The binder covers a patch of a ParB-like nuclease family protein from Bacillus, where an extended loop near the start of the chain runs beside a group of helices. The surface mixes nonpolar side chains with polar and charged ones.

Target sequence: MKGRLMTIRLKQIVPIYTESISETVKKRMVRCIRNGGNLSKYLVLEKDPNHKRYYLLSGYVAYEAYKEAGLSTVDCIIKPFSDRTEQMVQLLQNMFHDSRSDWMGKSVFISTLLDKGTSIKEIAKRVGVKAKDLERYLLHPEIP

Starting binder, a 94-residue minibinder: MLTKKEKKEIYEEGVKYFINFLKLLAELLSDDEKALKKFKKLIKELKKAFKKYDEKKVKKLHKKIIKILKKAGIDFVIIFVDAIYKYVMKYLRA

Predicted starting complex, target first:
Amino acid sequence: MKGRLMTIRLKQIVPIYTESISETVKKRMVRCIRNGGNLSKYLVLEKDPNHKRYYLLSGYVAYEAYKEAGLSTVDCIIKPFSDRTEQMVQLLQNMFHDSRSDWMGKSVFISTLLDKGTSIKEIAKRVGVKAKDLERYLLHPEIP
Amino acid sequence: MLTKKEKKEIYEEGVKYFINFLKLLAELLSDDEKALKKFKKLIKELKKAFKKYDEKKVKKLHKKIIKILKKAGIDFVIIFVDAIYKYVMKYLRA
Repeated sequence: MKGRLMTIRLKQIVPIYTESISETVKKRMVRCIRNGGNLSKYLVLEKDPNHKRYYLLSGYVAYEAYKEAGLSTVDCIIKPFSDRTEQMVQLLQNMFHDSRSDWMGKSVFISTLLDKGTSIKEIAKRVGVKAKDLERYLLHPEIP
Repeated sequence: MLTKKEKKEIYEEGVKYFINFLKLLAELLSDDEKALKKFKKLIKELKKAFKKYDEKKVKKLHKKIIKILKKAGIDFVIIFVDAIYKYVMKYLRA
């Protein structure tokens, strides 16, 4: 992973999907933050090339915890700008490899990548899952 | 083959996902309290329109939401908002 460690203002971080979050995990993180502790993983962001905004690729539970704890800035890993396909692949990687994700987000972004011409084999390869694992999130043939 | 119940469940889950994403984005509409209140009101109206399967009202409210997001200068997220919107609309029409 190519990235730079930077301190980023939370207001500049832009989420690009939503997921169900364990309230228990989030509350533990908030308590850790408020007691002066550090979370074990950094947020991973991608810098907007034209604005002072950063797109949240990874660390959505921690992001919510930082906001609830009232921090103004956090240390993040900043990746260079990529494209929409790579961004959706990164989001799918997080959804499939984190223990906490909504099937809806998976379905939406797999469908969007297919509509834009990325094959299911290529999605599976880049996301790091079997093509069979993606198939359960496809639009049913009855839906145009 | 999807049953009517399964189509409804997917639709309702997609609407929930879409509404939750819009609520998250509302936090980024920062400095104009009047615009933020308007955006939150549009989200409530959109939720009601989805419950009634009111396609025309959903389309109208979606356009208003997109306009606010463009004016706020967060154009990048519109692609993800539209992806979710298009997904949900497929199930609304089914």

All structures and binding effects here are computed, not measured. At the start, binder helix 1 lies along the target loop from V14 to T18 and reaches target M104, while binder helix 4 crosses target R84, M88, V108 and F109. Each step applies one or more swaps to the current lead, the best design so far. Swaps always refer to the binder.

## Step 1: Positions 2, 79 and 80

Would L2H + I79Y + F80L bind better or worse than the starting design? Worse, by the prediction, so the start remains the current lead.

Binder F80 rests against target I16, M88 and F109, and the smaller leucine loses M88. Binder Y79 picks up M88 and a hydrogen bond to target Q87, while H2 trades contacts with target H140 and E142 for a hydrogen bond to the L139 backbone. Any of the three swaps could be responsible.

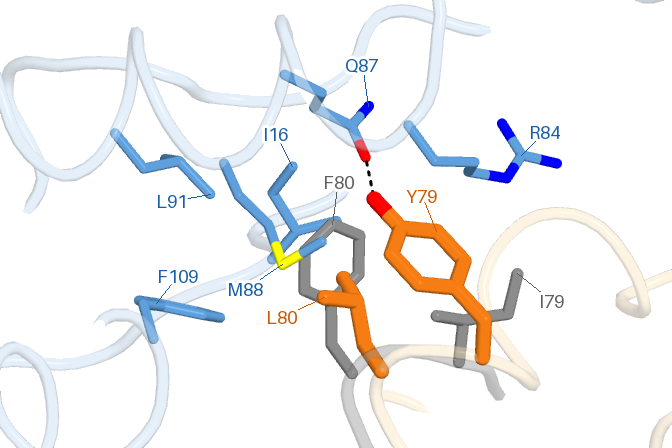
F80L and I79Y near target I16, R84, M88 and F109, with old side chains in gray, new ones in orange and target residues in blue. These views use one predicted model apiece and draw its polar contacts as dashes; the description keeps to bonds found in a majority of the models.

## Step 2: Positions 14 and 28

In which direction does G14A + L28V push predicted binding? Upward, and both swaps enter the current lead.

In helix 1, glycine only grazes target M104, whereas alanine sets a methyl group against it. Alanine also generally favors a helix. Binder V28 keeps leucine's contact with target V14 using a shorter side chain. Snugger nonpolar packing may explain the gain, though the swaps are not tested apart.

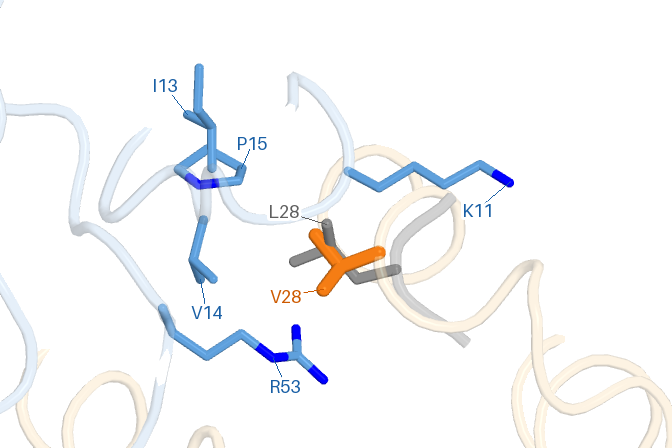
L28V beside target I13, V14, P15 and R53.

## Step 3: Position 28

Should V28W go into affinity maturation? No; it is predicted to undermine binding severely.

Valine touches target V14, and tryptophan spreads over Q12, I13 and R53 as well. Yet binder F21 and L25 lose target P15, and binder Y17 loses its hydrogen bond to the target T18 backbone. The bulky ring probably nudges helix 1 off the loop.

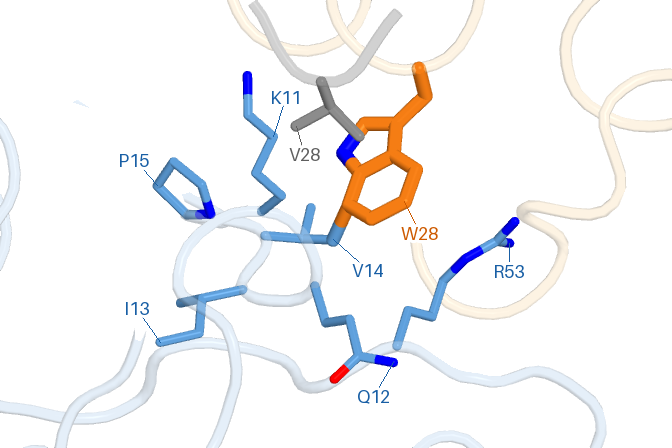
V28W among target Q12, I13, V14 and R53.

## Step 4: Positions 7, 13 and 72

Is K7R + E13P + A72M a better binder than the current lead? No, it is modelled as a poorer one.

Binder R7 fails to keep lysine's salt bridge to target E142. Binder P13 has little of glutamate's contact with target M104, and proline may disturb helix 1. Position 72 keeps its backbone hydrogen bond to target R53, so the first two swaps are the likelier causes.

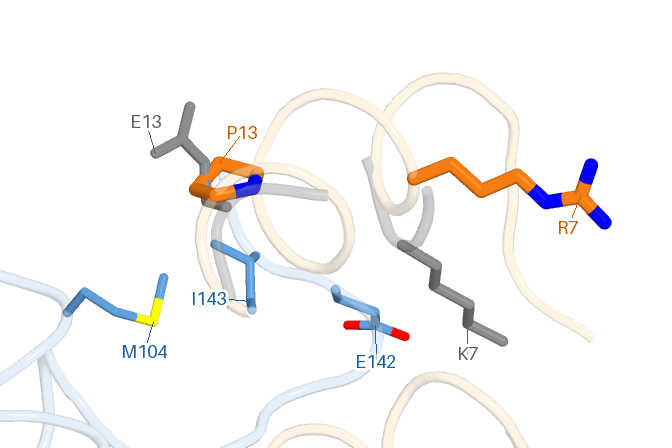
E13P and K7R with target M104, E142 and I143.

## Step 5: Positions 28, 74 and 90

How does V28E + I74L + K90V look for binding? Very poor; predicted binding deteriorates sharply.

Binder E28 still meets target V14, but now puts a charge against a nonpolar side chain. Binder L74 keeps target R53 and loses V14. Binder V90 gives up lysine's salt bridge to target D115 and its packing on L139 and I143. Each could contribute.

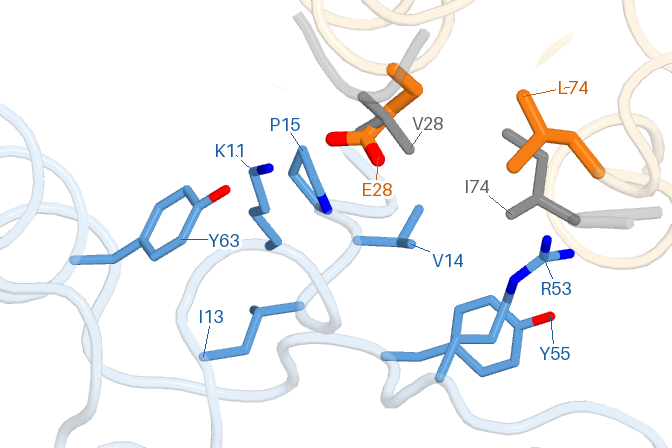
V28E and I74L near target V14, P15 and R53.

## Step 6: Positions 1, 21 and 80

Would moving to M1V + F21I + F80I improve the current lead? No, it is a lateral change in predicted binding, and the lead stays.

Binder I21 keeps target Y17 and T18 but loses P15 and I16. Binder I80 keeps target I16 and F109 but loses Q87, M88 and L91. Position 1 remains marginal. The contacts do not explain why these losses cost so little, but neither ring appears indispensable here.

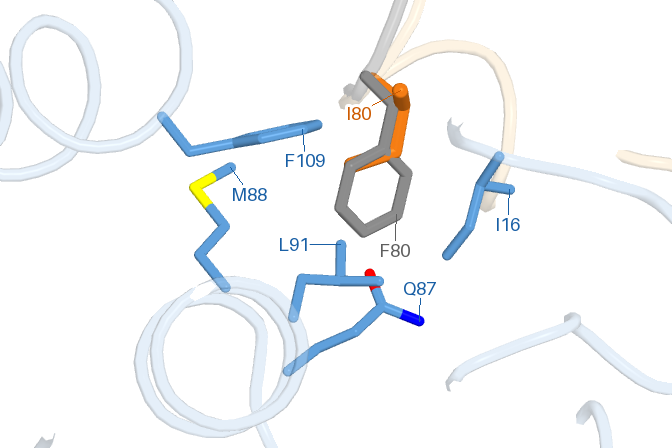
F80I among target I16, Q87, M88, L91 and F109.

## Step 7: Position 79

Would I79E bind better or worse than the current lead? Neither; it is computed to be about the same and is not kept.

Like isoleucine, glutamate lies against target R84, and it adds salt bridges to R84 and K116. Meanwhile binder Y87 and K90 lose target L139. That loss, or the cost of pulling charged groups out of water, may cancel the benefit.

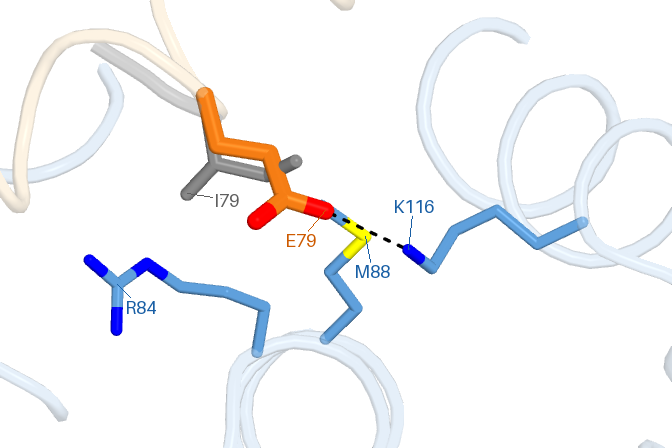
I79E with target R84, M88 and K116.

## Step 8: Position 76

Which way does F76G move predicted binding? Upward, and the swap joins the current lead.

Near the start of helix 4, phenylalanine presses on target D48, P49, Y55, F81 and R84. Glycine gives up that packing and makes a backbone hydrogen bond to target Y55. The ring may fit awkwardly in this partly charged site, so that removing it lets the backbone settle.

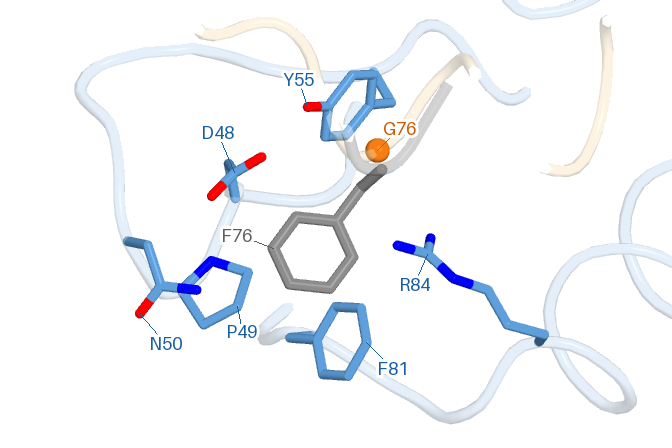
F76G near target D48, P49, Y55, F81 and R84.

## Step 9: Positions 17, 27, 75 and 87

Does Y17F + E27P + D75L + Y87W belong in the next round? No; predicted binding is far worse.

The variant has no reliable modelled placement on the target, so only the old contacts can be read. The swaps remove the side chains that hydrogen-bond to the target T18 backbone (binder Y17) and target S107 (binder Y87), and the one that pairs with target K67 (binder E27). Binder D75 has little contact to lose. Proline may also distort helix 1, but no cause is isolated.

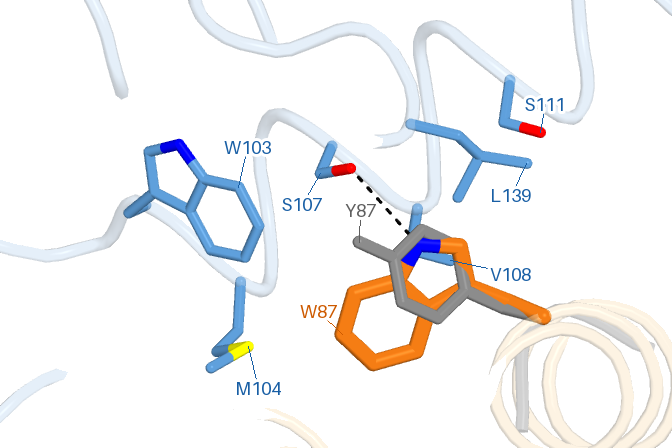
Y87W with target M104, S107, V108 and L139.

## Step 10: Positions 20, 75 and 91

Is N20K + D75E + Y91V a better binder than the current lead? Yes, it is predicted to be, and all three swaps carry forward.

Binder N20 has no lasting contact, whereas the longer lysine lies along target T18 and hydrogen-bonds to the E19 backbone. Binder E75 loses aspartate's faint touch on target H51 and Y55, and V91 keeps target L139 but loses I143. The lysine is a plausible source of the gain, though unproven.

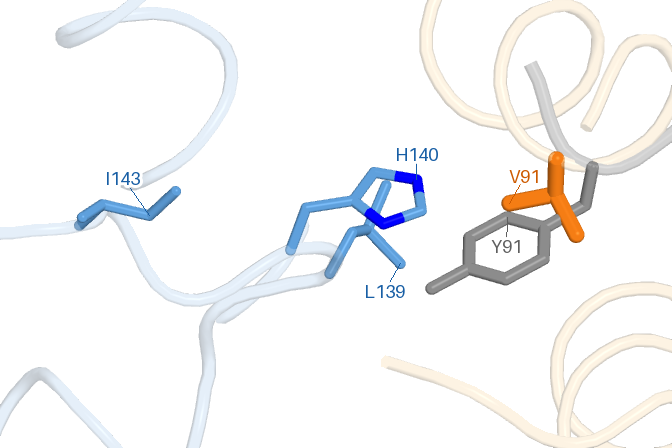
Y91V beside target L139, H140 and I143.

## Step 11: Positions 24, 76, 80 and 84

How does L24Q + G76R + F80Y + I84P look? Promising; computed binding improves, and this becomes the current lead.

Binder Q24 keeps target P15, drops Y60 and adds a hydrogen bond to T18. Where glycine offers only backbone hydrogen bonds, R76 stretches along target Y55, F81, R84 and Q87, bonding to Q87 and the S82 backbone despite the like charge of R84. Binder Y80 retains phenylalanine's packing and also hydrogen-bonds to Q87. Binder P84 sits against target V108, which isoleucine hardly reaches. Combining packing with hydrogen bonds seems to suit this mixed surface, though the credit cannot be divided.

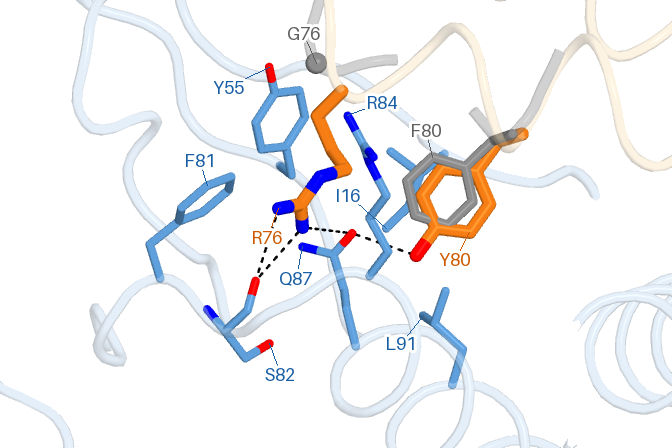
F80Y and G76R among target I16, Y55, F81, S82, R84 and Q87.

## Step 12: Positions 24, 76 and 80

Would switching to Q24E + R76Q + Y80N improve the current lead? No, it is a large predicted setback.

Binder E24 keeps the hydrogen bond to target T18 but loses packing on P15 and T18. Binder Q76 loses the bonds to target S82 and Q87. Binder N80 reaches only target I16, leaving Q87, M88, L91 and F109 behind. Asparagine is probably too small and polar for that largely nonpolar pocket.

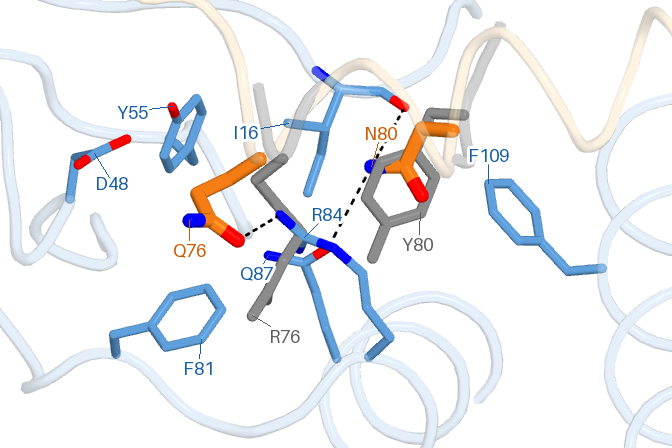
R76Q and Y80N near target I16, Y55, Q87 and F109.

## Step 13: Positions 20, 73, 76 and 87

Would K20R + G73E + R76F + Y87L bind better or worse than the current lead? Worse, according to the prediction.

Binder R20 gains a salt bridge to target D102, and E73 replaces a backbone hydrogen bond to target H51 with packing. Binder F76 returns to target D48 and P49, without arginine's hydrogen bonds. Binder L87 keeps target V108 and L139 but loses M104, S107 and S111. The losses at 76 and 87 may outweigh the new bridge.

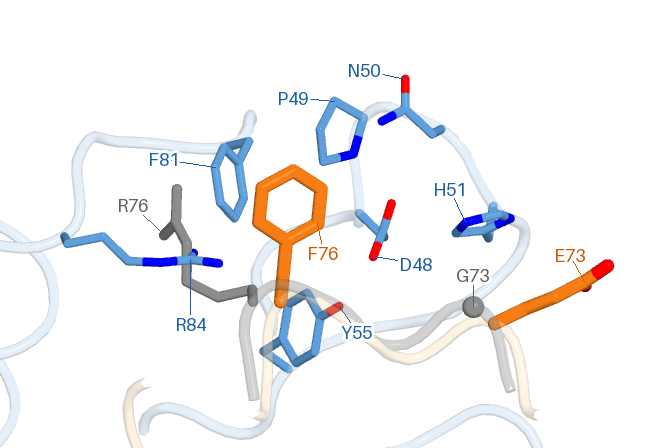
R76F and G73E near target D48, P49, H51, Y55 and F81.

## Step 14: Positions 2, 13, 14 and 79

In which direction does L2M + E13Q + A14Q + I79H push predicted binding? Steeply downward.

Binder positions 2 and 13 have little contact before or after, and H79 adds a hydrogen bond to target R84. Binder Q14 still meets target M104, but is larger and more polar than alanine. It may crowd the site, since binder Y17 loses target G105 and Y87 loses packing on target S107. The contacts leave the size of the drop unexplained.

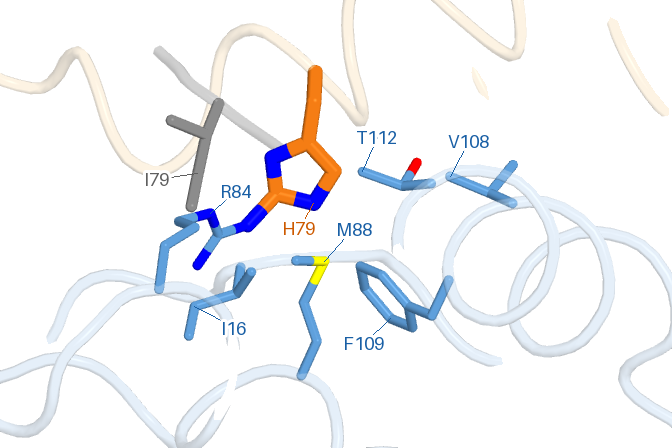
I79H near target R84, M88 and T112.

## Step 15: Position 17

Should Y17S go into affinity maturation? No; it is expected to weaken binding greatly.

The binder's tyrosine spans target T18, M104 and G105. Serine keeps only M104 of these, though it adds a hydrogen bond to target D102. Binder K20 and F21 also lose contacts with the target loop. This lone swap suggests that the ring both fills space and seats helix 1.

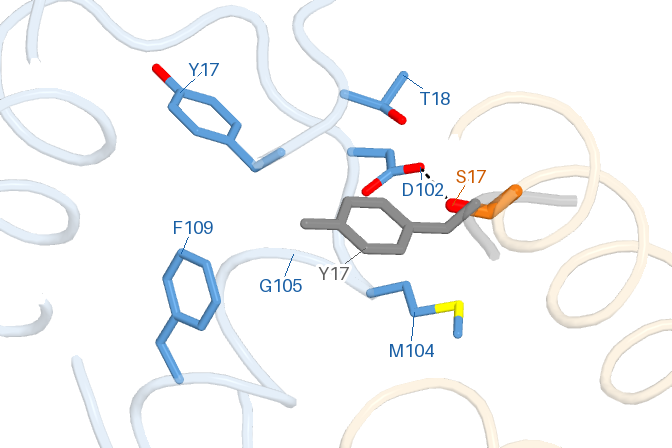
Binder Y17S among target T18, D102, M104 and G105.

## Step 16: Position 73

Is G73N a better binder than the current lead? No, the two are on par in the prediction, so glycine stays.

In this binder loop, a backbone hydrogen bond to target H51 gives way to packing on the same residue, and binder I74 picks up target V14. The exchange appears roughly even.

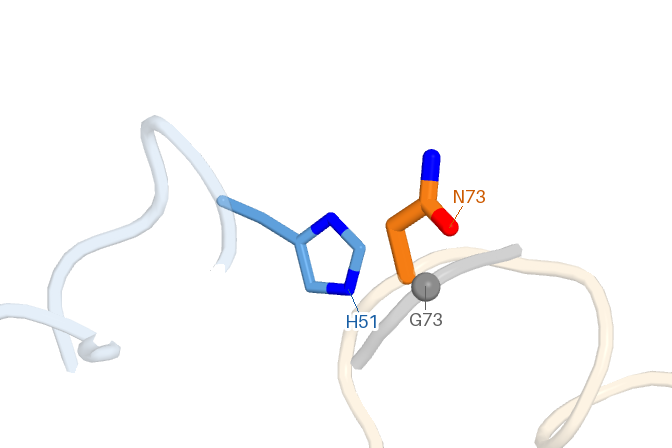
G73N beside target H51.

## Step 17: Positions 1, 76, 79 and 80

How does M1G + R76P + I79E + Y80N look for binding? Poor; predicted binding falls, and the current lead holds.

Binder G1 gains a backbone hydrogen bond to target H140, and E79 a salt bridge to target K116. Binder P76, however, loses target Y55, S82 and Q87, while N80 keeps only a hydrogen bond to Q87. As in step 12, the vacated pocket is a likely cost, though Y80N is never tested alone.

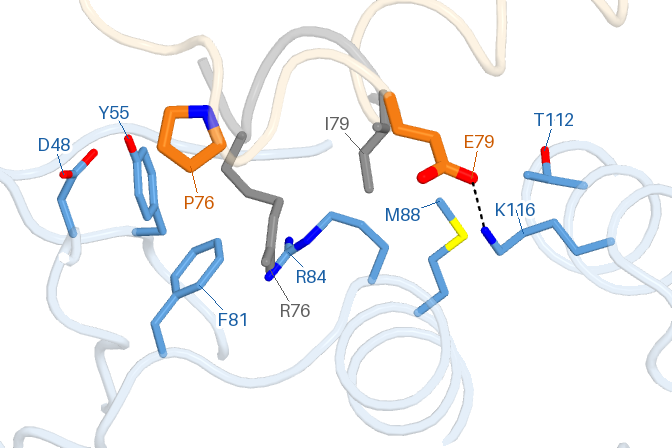
R76P and I79E near target Y55, F81, R84 and K116.

## What this target wants

The best design comes from step 11 and carries G14A + N20K + L24Q + L28V + D75E + F76R + F80Y + I84P + Y91V relative to the start. It is predicted to bind far better than the start, with a confidently modelled interface.

Final sequence: MLTKKEKKEIYEEAVKYFIKFLKQLAEVLSDDEKALKKFKKLIKELKKAFKKYDEKKVKKLHKKIIKILKKAGIERVIIYVDAPYKYVMKVLRA

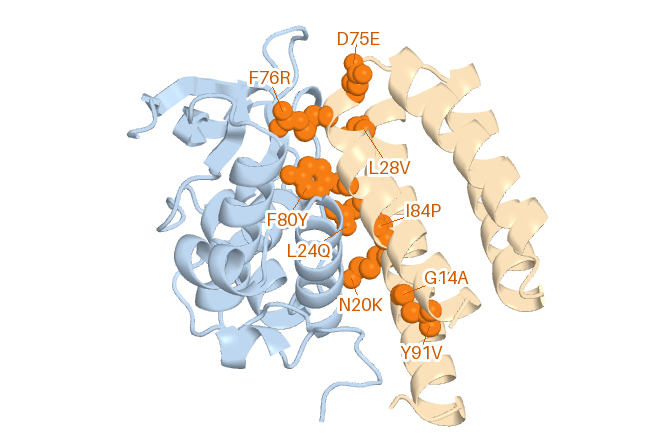
The whole final complex, with the target pale blue, the binder pale orange and side chains that differ from the start as orange spheres.

On binder helix 1, the predictions favor a large ring at 17, spanning target T18, M104 and G105, and a compact nonpolar residue at 28, against target V14. Single swaps support both. Grouped swaps also point to alanine at 14 against target M104, with lysine at 20 and glutamine at 24 packing and hydrogen-bonding along the target loop.

On binder helix 4, the predictions favor a sizeable, mostly nonpolar side chain at 80, between target I16 and F109, with tyrosine also bonding to Q87. At 76, glycine outperforms phenylalanine, and the best design uses arginine to reach target S82 and Q87. That design also keeps binder Y87 on target S107 and V108, and binder K90 paired with target D115, though neither is tested alone. Binder positions 73 and 79 tolerate some change.

The predictions argue most clearly against tryptophan at 28 and serine at 17. With less certainty, they disfavor charge at 28, glutamine at 14, asparagine at 80 and proline within helix 1. Extra contacts or salt bridges alone do not ensure better predicted binding, especially when packing elsewhere is lost.